Student: The target is N-formylglutamate amidohydrolase from Cytophagales.

Target sequence: MPESFQDKLDIPDDIISSHWGWDPGAYLIASDIEKANNYPMIFSTYSRLLVDLNRSIGNRQLFSKYINEVDRSTKQEILSNYYFPYRKRIEEFMTRSIGEGSLIIHLSIHTFNTVFNDEVRDFDIGLLYDETRILENKVCYFIRKNLLKADENLKVKYNAPYQGTDDGLTTHFRRHFPPKNYLGIEIEVNNRFFYNGEIPSISSSIISSLRGIEELDLDFDTITKFN

Starting minibinder: NALERELFRTIRKVEGLNLTKEEIERYKSELEALLEAFEEEGDEELQEITEDALAGIDFAKSHADVADIFDDDGGGRKILVTASDSN

This is the structural model for those sequences.
């Protein structure tokens, strides 16, 4: 939470530090992946109590209930200083890379609670993707298989706790780029790994699961030709 | 109802990439017309959403050439990792 907003916003300190204000462990996992594989990384550590960077304009959860009562000029400042710059940096990476002929595998790292709104989600990792996109399916199958090789006791699900086509960054980029050039995958990790001090362990499993992903056959024309 | 669907369709276009100056001005005009319609109806939620979309246009006009902090080595396969404080 930027200090310039803390006094303007009457948010209890216990809410600011809670899972309502951040994805516990998500940055740590993303940083571990970046360091191990030297992948490009774009991140933000600003509290989602200001604005949810994973939501589109028009989503009712874009601003938290603690922001919805502030004036329009403050909301516009939040969008201009935090929301649009973050999303624009990712868009520029995508546009440049795909315009030069690259295929992008986008790994959007998030964490989730075991229990939320009376729903129990007692598993370790969710791989969220668009089931209608054959390349995303192939990558998610590769990752899950290798996750279970790294630790056979991991509970790995597809499209849980959320659908990969729900509103989010990956859904946004799927609208703007062809399936042969953009693969959008959210990796949702149970935040119990953060609270139990087990981030290094789960990060190691995720890093191991990505080994060989650069050599995976993702030629769209070859795959659609034989299917 | 119909105006709300048109608003969200326009938002998707404004959030699009590589907008020309002509497209920016066209979408800005469309959003301004929608804003006037929602103001006449008294729909404060859709007014705010439309104003947020207009802020996106203003940002796009001001920040057309933001530099990427990661080097792009050209074609091939790339893995991008993102993380934010969101669910």
């Amino acid at each position: 939470m930027p200090e310039s907003f803390q006094d303007k916003l009457d948010i209890p300190d216990d809410i600011i530090s809670s899972h309502w204000g951040w994805d516990p462990g998500a940055y740590l996992i993303a940083s571990d992946i970046e360091k191990a594989n030297n992948y490009p990384m774009i991140f933000s550590t600003y509290s989602r109590l200001l604005v949810d960077l994973n939501r589109s304009i028009g989503n009712r959860q874009l601003f938290s209930k603690y922001i919805n009562e502030v004036d329009r000029s403050t909301k516009q400042e939040i969008l201009s200083n935090y929301y649009f710059p973050y999303r624009k940096r990712i868009e520029e990476f995508m546009t440049r890379s795909i315009g030069e002929g690259s295929l992008i595998i986008h790994l959007s790292i998030h964490t989730f609670n075991t229990v939320f709104n009376d729903e129990v989600r007692d598993f370790d990792i969710g791989l969220l993707y668009d089931e209608t996109r054959i390349l995303e399916n192939k990558v998610c199958y590769f990752i899950r298989k290798n996750l279970l090789k790294a630790d056979e006791n991991l509970k790995v699900k597809y499209n849980a706790p959320y659908q990969g086509t729900d509103d989010g960054l990956t859904t946004h980029f799927r609208r703007h780029f062809p399936p042969k050039n953009y693969l959008g995958i959210e990796i949702e990790v149970n935040n119990r790994f953060f609270y139990n001090g087990e981030i290094p362990s789960i990060s190691s499993s995720i890093i191991s699961s990505l080994r060989g992903i650069e050599e995976l056959d993702l030629d769209f024309d070859t795959i659609t030709k034989f299917n | 109802n119909a105006l709300e669907r048109e608003l969200f369709r326009t938002i998707r276009k404004v959030e699009g990439l590589n907008l020309t100056k002509e497209e920016i001005e066209r979408y800005k005009s469309e959003l301004e017309a929608l804003l006037e319609a929602f103001e006449e109806e008294g729909d404060e939620e859709l007014q705010e959403i439309t104003e947020d979309a207009l802020a996106g246009i203003d940002f796009a006009k001001s920040h057309a050439d933001v530099a990427d902090i990661f080097d792009d080595d050209g074609g091939g396969r790339k893995i991008l990792v993102t993380a934010s404080d969101s669910n």

All structures, and all gains or losses in binding, are computed rather than measured. What does the binder mutation I79V do?

Tutor: Predicted binding is essentially unchanged, so the starting design remains the running best. On the binder's strand, valine meets target Y39, I105 and L107 just as isoleucine does, suggesting that the extra carbon is dispensable.

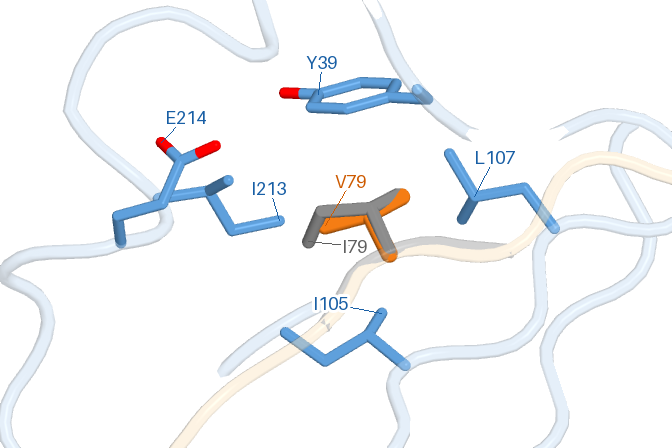
I79V is shown near target Y39, I105 and L107, with the old side chain gray, the new one orange and target residues blue. Throughout, dashed lines are the polar contacts of just the one model drawn; a bond that most other predictions lack is treated as absent in the text.

Student: What about R12D+G16R+I79V?

Tutor: This variant is predicted to stabilize the complex and becomes the running best. In helix 1, binder R12 sits against the like charge of target R175, whereas D12 forms a salt bridge with it and hydrogen bonds to target H176. Binder R16 also leans on that histidine. Relieving repulsion plausibly helps, though neither helix mutation is tested alone.

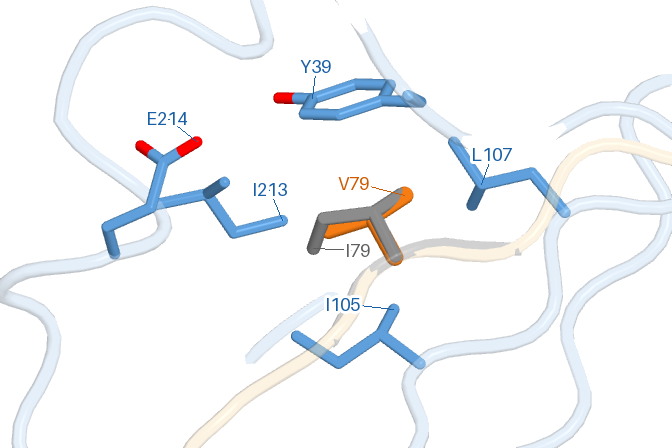
I79V is shown beside target Y39, I105 and L107.

Student: How does E15R+E48R+A55L fare?

Tutor: Predicted binding is reduced. In helix 1, R15 loses glutamate's hydrogen bond to target Y83. In helix 3, R48 gives up a salt bridge to target K75 and turns to target N68, while L55 reaches target R72 and K75. Replacing acids with arginines probably suits this basic surface poorly.

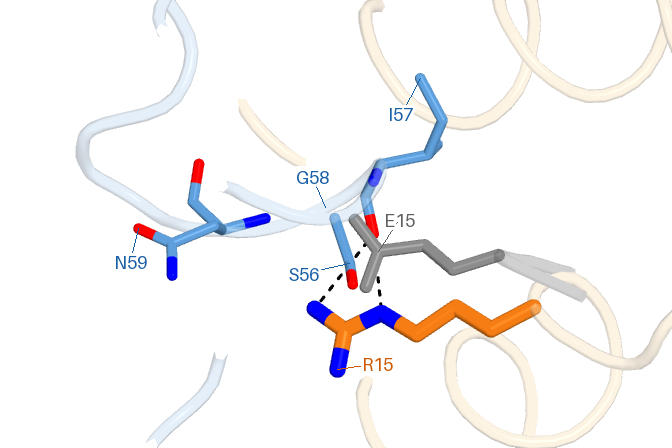
E15R is shown near target S56 and I57, with the old binder overlaid on the new pose.

Student: And R16E+E45D+F59E?

Tutor: It is predicted to destabilize the complex greatly. In helix 3, E59 still touches target F84 but loses the ring's contacts with target P85 and K88. Binder E16 largely withdraws from target H176, and binder D12 loses its hydrogen bonds there. Binder D45 keeps the salt bridge to target R60, so the other mutations seem likelier causes.

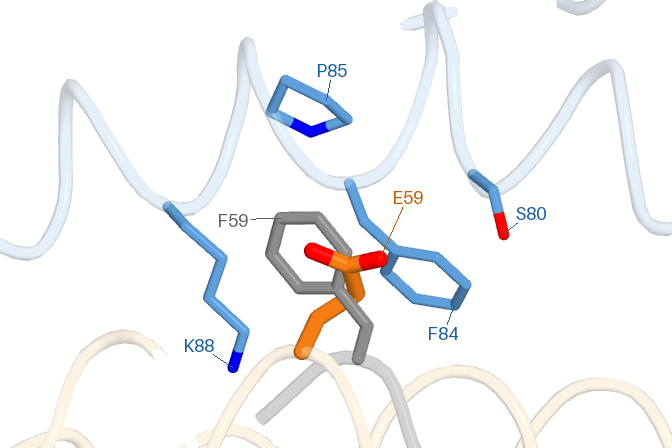
F59E is shown with target F84, P85 and K88.

Student: What happens with G75E?

Tutor: Predicted binding is improved, and the mutation joins the running best. This position, in the loop before the strand, only grazes target S102 with either residue. Elsewhere, the backbone of binder E48 gains a hydrogen bond to target R72, but the contacts offer no clear explanation.

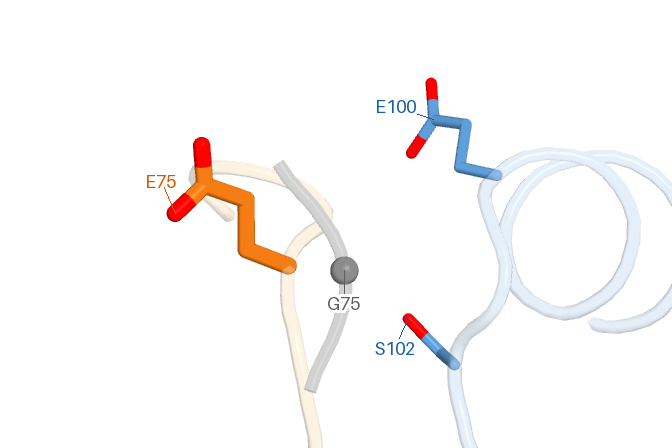
G75E is shown near target E100 and S102.

Student: What does L17W do?

Tutor: It leaves predicted binding about the same, so leucine stays. In the loop after helix 1, tryptophan keeps contact with target F84 and K88 and trades target R87 for E91. Neighbouring binder residues both gain and lose contacts, so the larger ring seems to bring no net benefit.

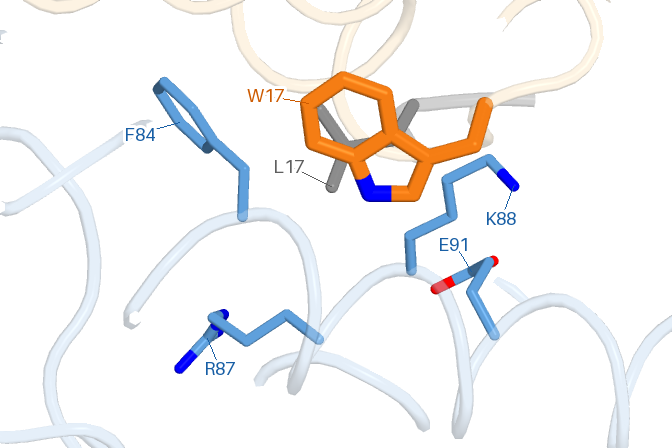
L17W is shown among target F84, R87, K88 and E91.

Student: How about F8Q?

Tutor: Predicted binding falls sharply. The helix 1 phenylalanine lies against target G58, while glutamine finds no lasting partner, and binder D12 loses a hydrogen bond to target H176. Glycine leaves backbone exposed for a flat ring to cover, which may steady the whole helix.

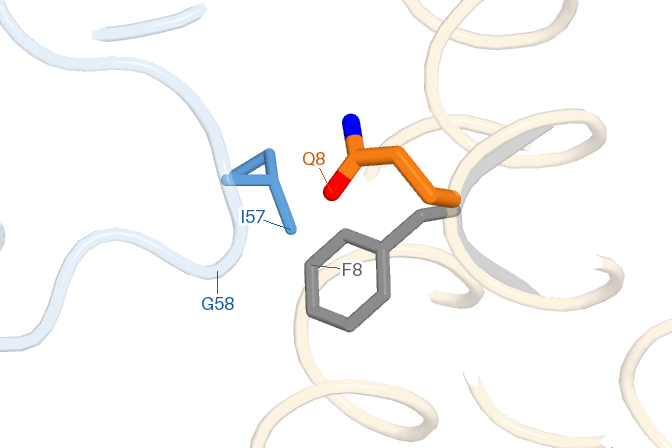
F8Q is shown beside target I57 and G58.

Student: And R16Y+F70Y+L80F?

Tutor: This combination is predicted to destabilize the complex. Binder Y16 loses the salt bridge that arginine makes to target E91 in the running best. Loop residue Y70 leaves target I42, F93 and R96 for E92. On the strand, F80 additionally touches target I90, M94 and H106, but any benefit from that appears to be outweighed.

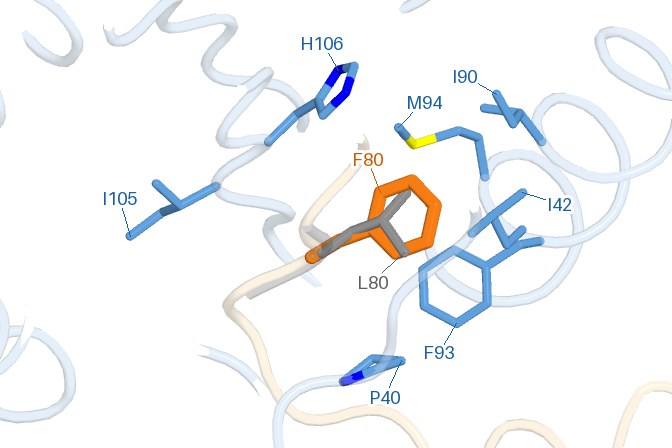
L80F is shown among target P40, I42, I90, F93 and M94.

Student: What comes of D12N+E15K+A83L?

Tutor: Predicted binding is greatly reduced. Neutral binder N12 loses the salt bridge to target R175, and binder K15 brings positive charge near that arginine while dropping hydrogen bonds to target S56, I57 and Y83. Strand residue L83 gains contact with target A26, Y27, A30 and F43 but loses backbone pairing with target I42. Any of these losses could contribute.

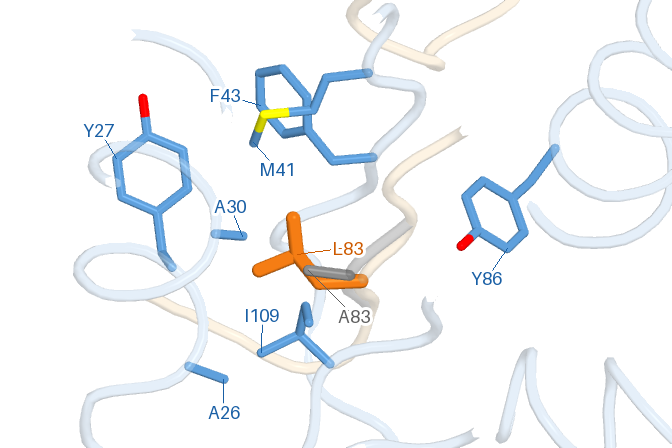
A83L is shown with target A26, Y27, A30 and F43.

Student: What about D12Y+E51L+F59A?

Tutor: The complex is predicted to be less stable. Binder Y12 still touches target R175, and L51 in helix 3 touches target R72, but neither can keep the salt bridge. Binder A59 retains target F84 while losing P85 and K88. Lost charge pairing and the missing ring may share the cost.

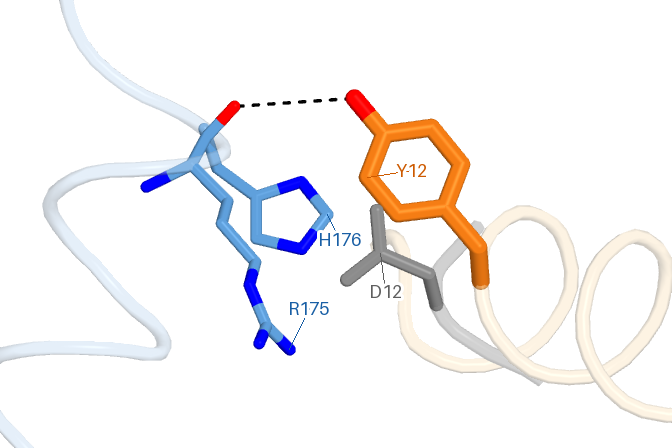
D12Y is shown beside target R175 and H176.

Student: How does F59Y fare?

Tutor: It is predicted to stabilize the complex and is carried into the running best. Tyrosine preserves the ring's contacts with target F84, P85 and K88, and elsewhere binder E15 gains a salt bridge to target R87. The hydroxyl may suit this partly polar patch, although it shows no hydrogen bond to the target that would explain the gain.

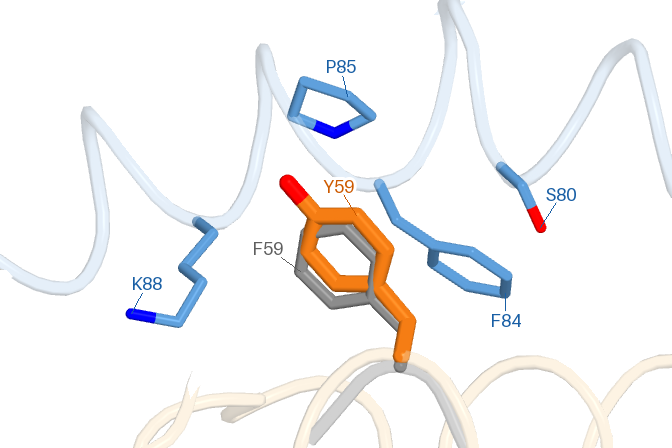
F59Y is shown with target S80, F84, P85 and K88.

Student: And R16M+R77D+L80K?

Tutor: Predicted binding is reduced, and the pose shifts. Binder M16 cannot form the salt bridge to target E91. On the strand, D77 loses arginine's hydrogen bonds to the backbone of target I213, E214 and L216. Binder K80 leaves the hydrophobic site at target P40, I42 and F93 for a salt bridge with target E100, suggesting that the strand slides to avoid burying a charge.

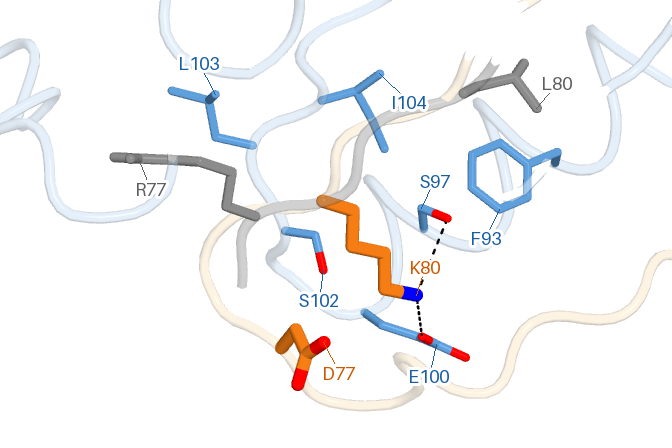
L80K and R77D are shown near target S97, E100 and S102, with the old binder overlaid on the new pose.

Student: What does N18H do?

Tutor: A large drop in binding is predicted. The loop asparagine rests against target K88 and hydrogen bonds to it, whereas histidine only brushes target E92. Binder E15 also loses its hydrogen bond to target Y83, so the small amide may help position the end of helix 1.

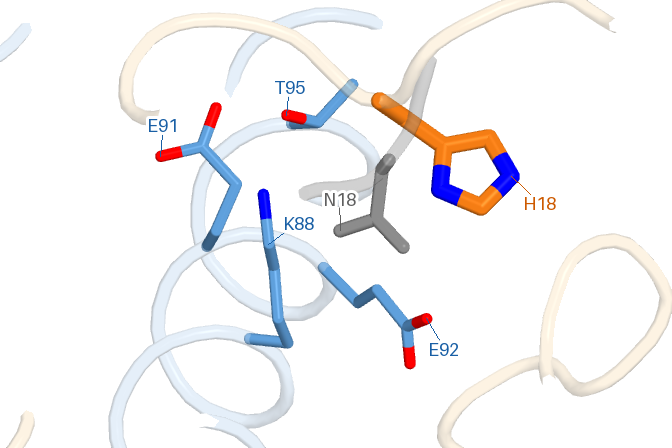
N18H is shown near target K88, E91 and E92.

Student: What happens with E45Q?

Tutor: Predicted binding is about unchanged, and the running best keeps glutamate. The salt bridge from helix 3 to target R60 disappears, leaving only a glancing contact. That pair apparently contributes little, perhaps because water competes for both charges.

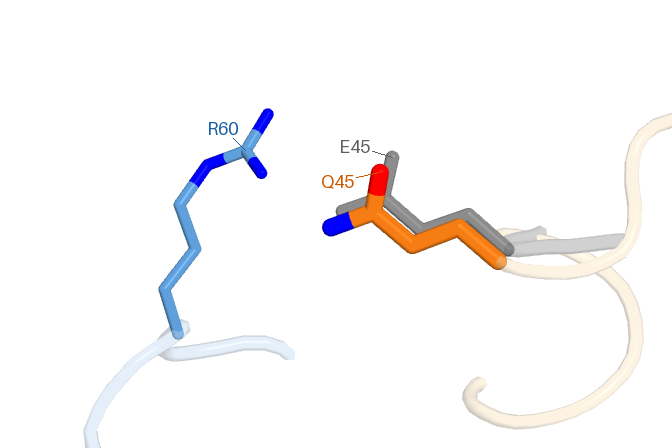
E45Q is shown beside target R60.

Student: How about K78A?

Tutor: It is predicted to destabilize the complex. Alanine keeps the strand's backbone pairing with target L103 and I105, but loses lysine's hydrogen bond to target S97 and its contact with target S102 and I104. The long side chain thus seems to add support beyond the pairing.

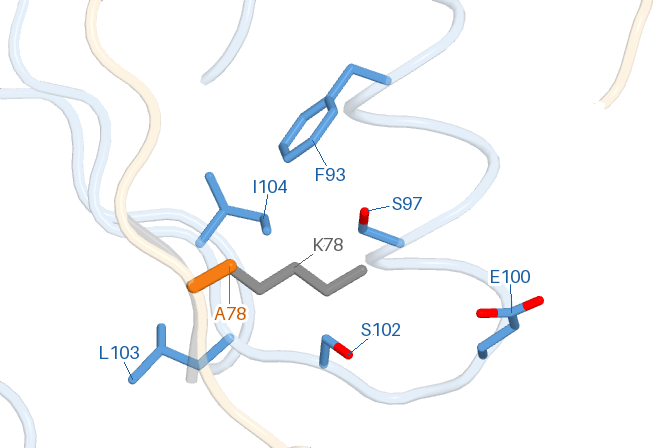
K78A is shown with target S97, S102, L103 and I104.

Student: And E48R by itself?

Tutor: Predicted binding is much reduced. Binder E48 lies against target R72 and hydrogen bonds to it through the backbone, while arginine loses both contacts and merely skims target K75. Repulsion from this basic patch is a reasonable inference, consistent with the earlier variant containing E48R.

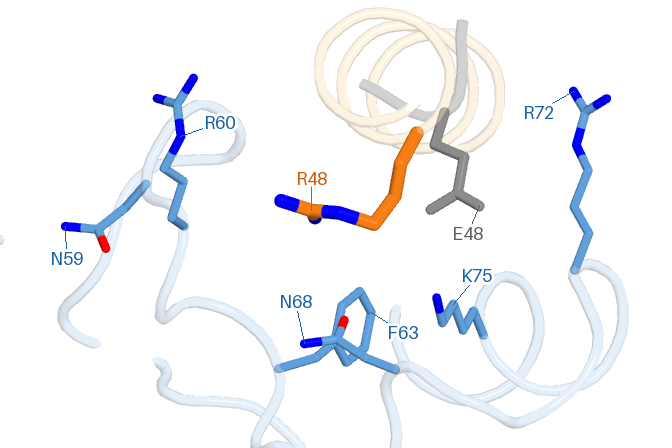
E48R is shown near target N68, R72 and K75.

Student: What comes of I69P+L80K+T82V?

Tutor: Predicted binding holds roughly level, so the running best stays, although the pose shifts. Binder K80 again pairs with target E100, and binder V82 gives up threonine's hydrogen bonds to target H106 and S108 to take leucine's former place by target P40 and F93. The strand has slipped by two residues, and refilling that hydrophobic site may compensate. Loop residue P69 scarcely reaches target R89.

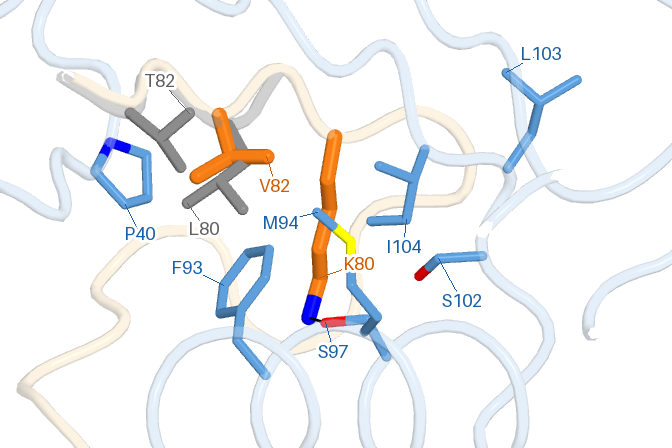
L80K and T82V are shown near target P40, F93 and S97, with the old binder overlaid on the new pose.

Student: What does I11E do?

Tutor: It reduces predicted binding. In helix 1, glutamate abandons isoleucine's contact with target I57 for a salt bridge to target R175, and binder F8 comes away from target G58. The new charge pair apparently cannot repay the lost nonpolar contacts.

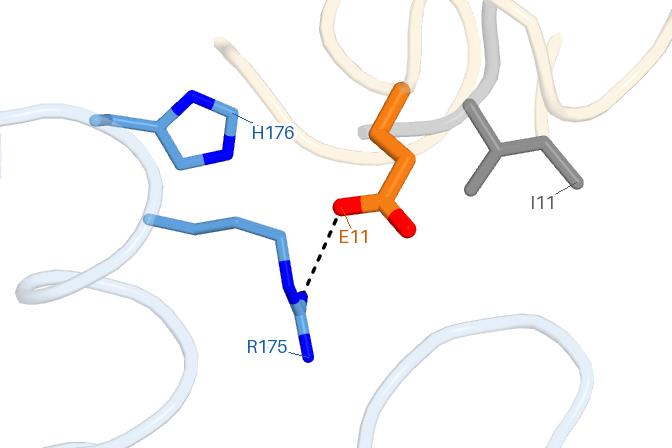
I11E is shown near target R175 and H176, with the old binder overlaid on the new pose.

Student: Which design is best overall?

Tutor: The one carrying R12D+G16R+F59Y+G75E+I79V, whose predicted binding is greatly improved over the start, with a confidently modelled interface.

Its sequence is: NALERELFRTIDKVERLNLTKEEIERYKSELEALLEAFEEEGDEELQEITEDALAGIDYAKSHADVADIFDDDGEGRKVLVTASDSN

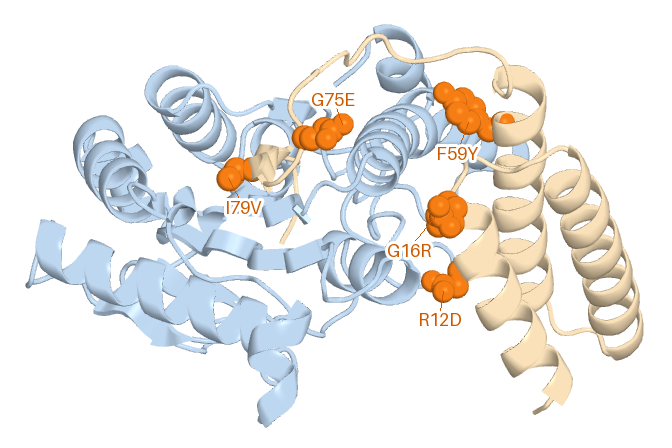
The whole final complex is shown with the target pale blue, the binder pale orange and side chains that differ from the start as orange spheres.

Student: What does this target want from a binder?

Tutor: The predictions favor acids facing its basic patches: binder D12 at target R175, binder E15 near target Y83 and R87, and binder E48 at target R72. Variants with positive residues at those positions fare worse, while binder R16 finds an acidic partner in target E91. Salt bridges are not equally useful, since the one at binder position 45 is dispensable and adding one at position 11 does not pay.

They also favor nonpolar binder F8 and I11 against target G58 and I57, a small amide at binder position 18 beside target K88, and an aromatic ring, preferably tyrosine, at binder position 59 over target F84 and P85. Binder E75 is preferred to glycine for reasons the contacts leave open.

Along the binder's strand, the favored arrangement keeps the backbone pairing, long side chains at R77 and K78, valine or isoleucine at 79, and a hydrophobic residue such as L80 against target P40 and F93. The predictions argue against trimming these anchors or swapping the helices' nonpolar contacts for polar ones, even when a new contact appears in return.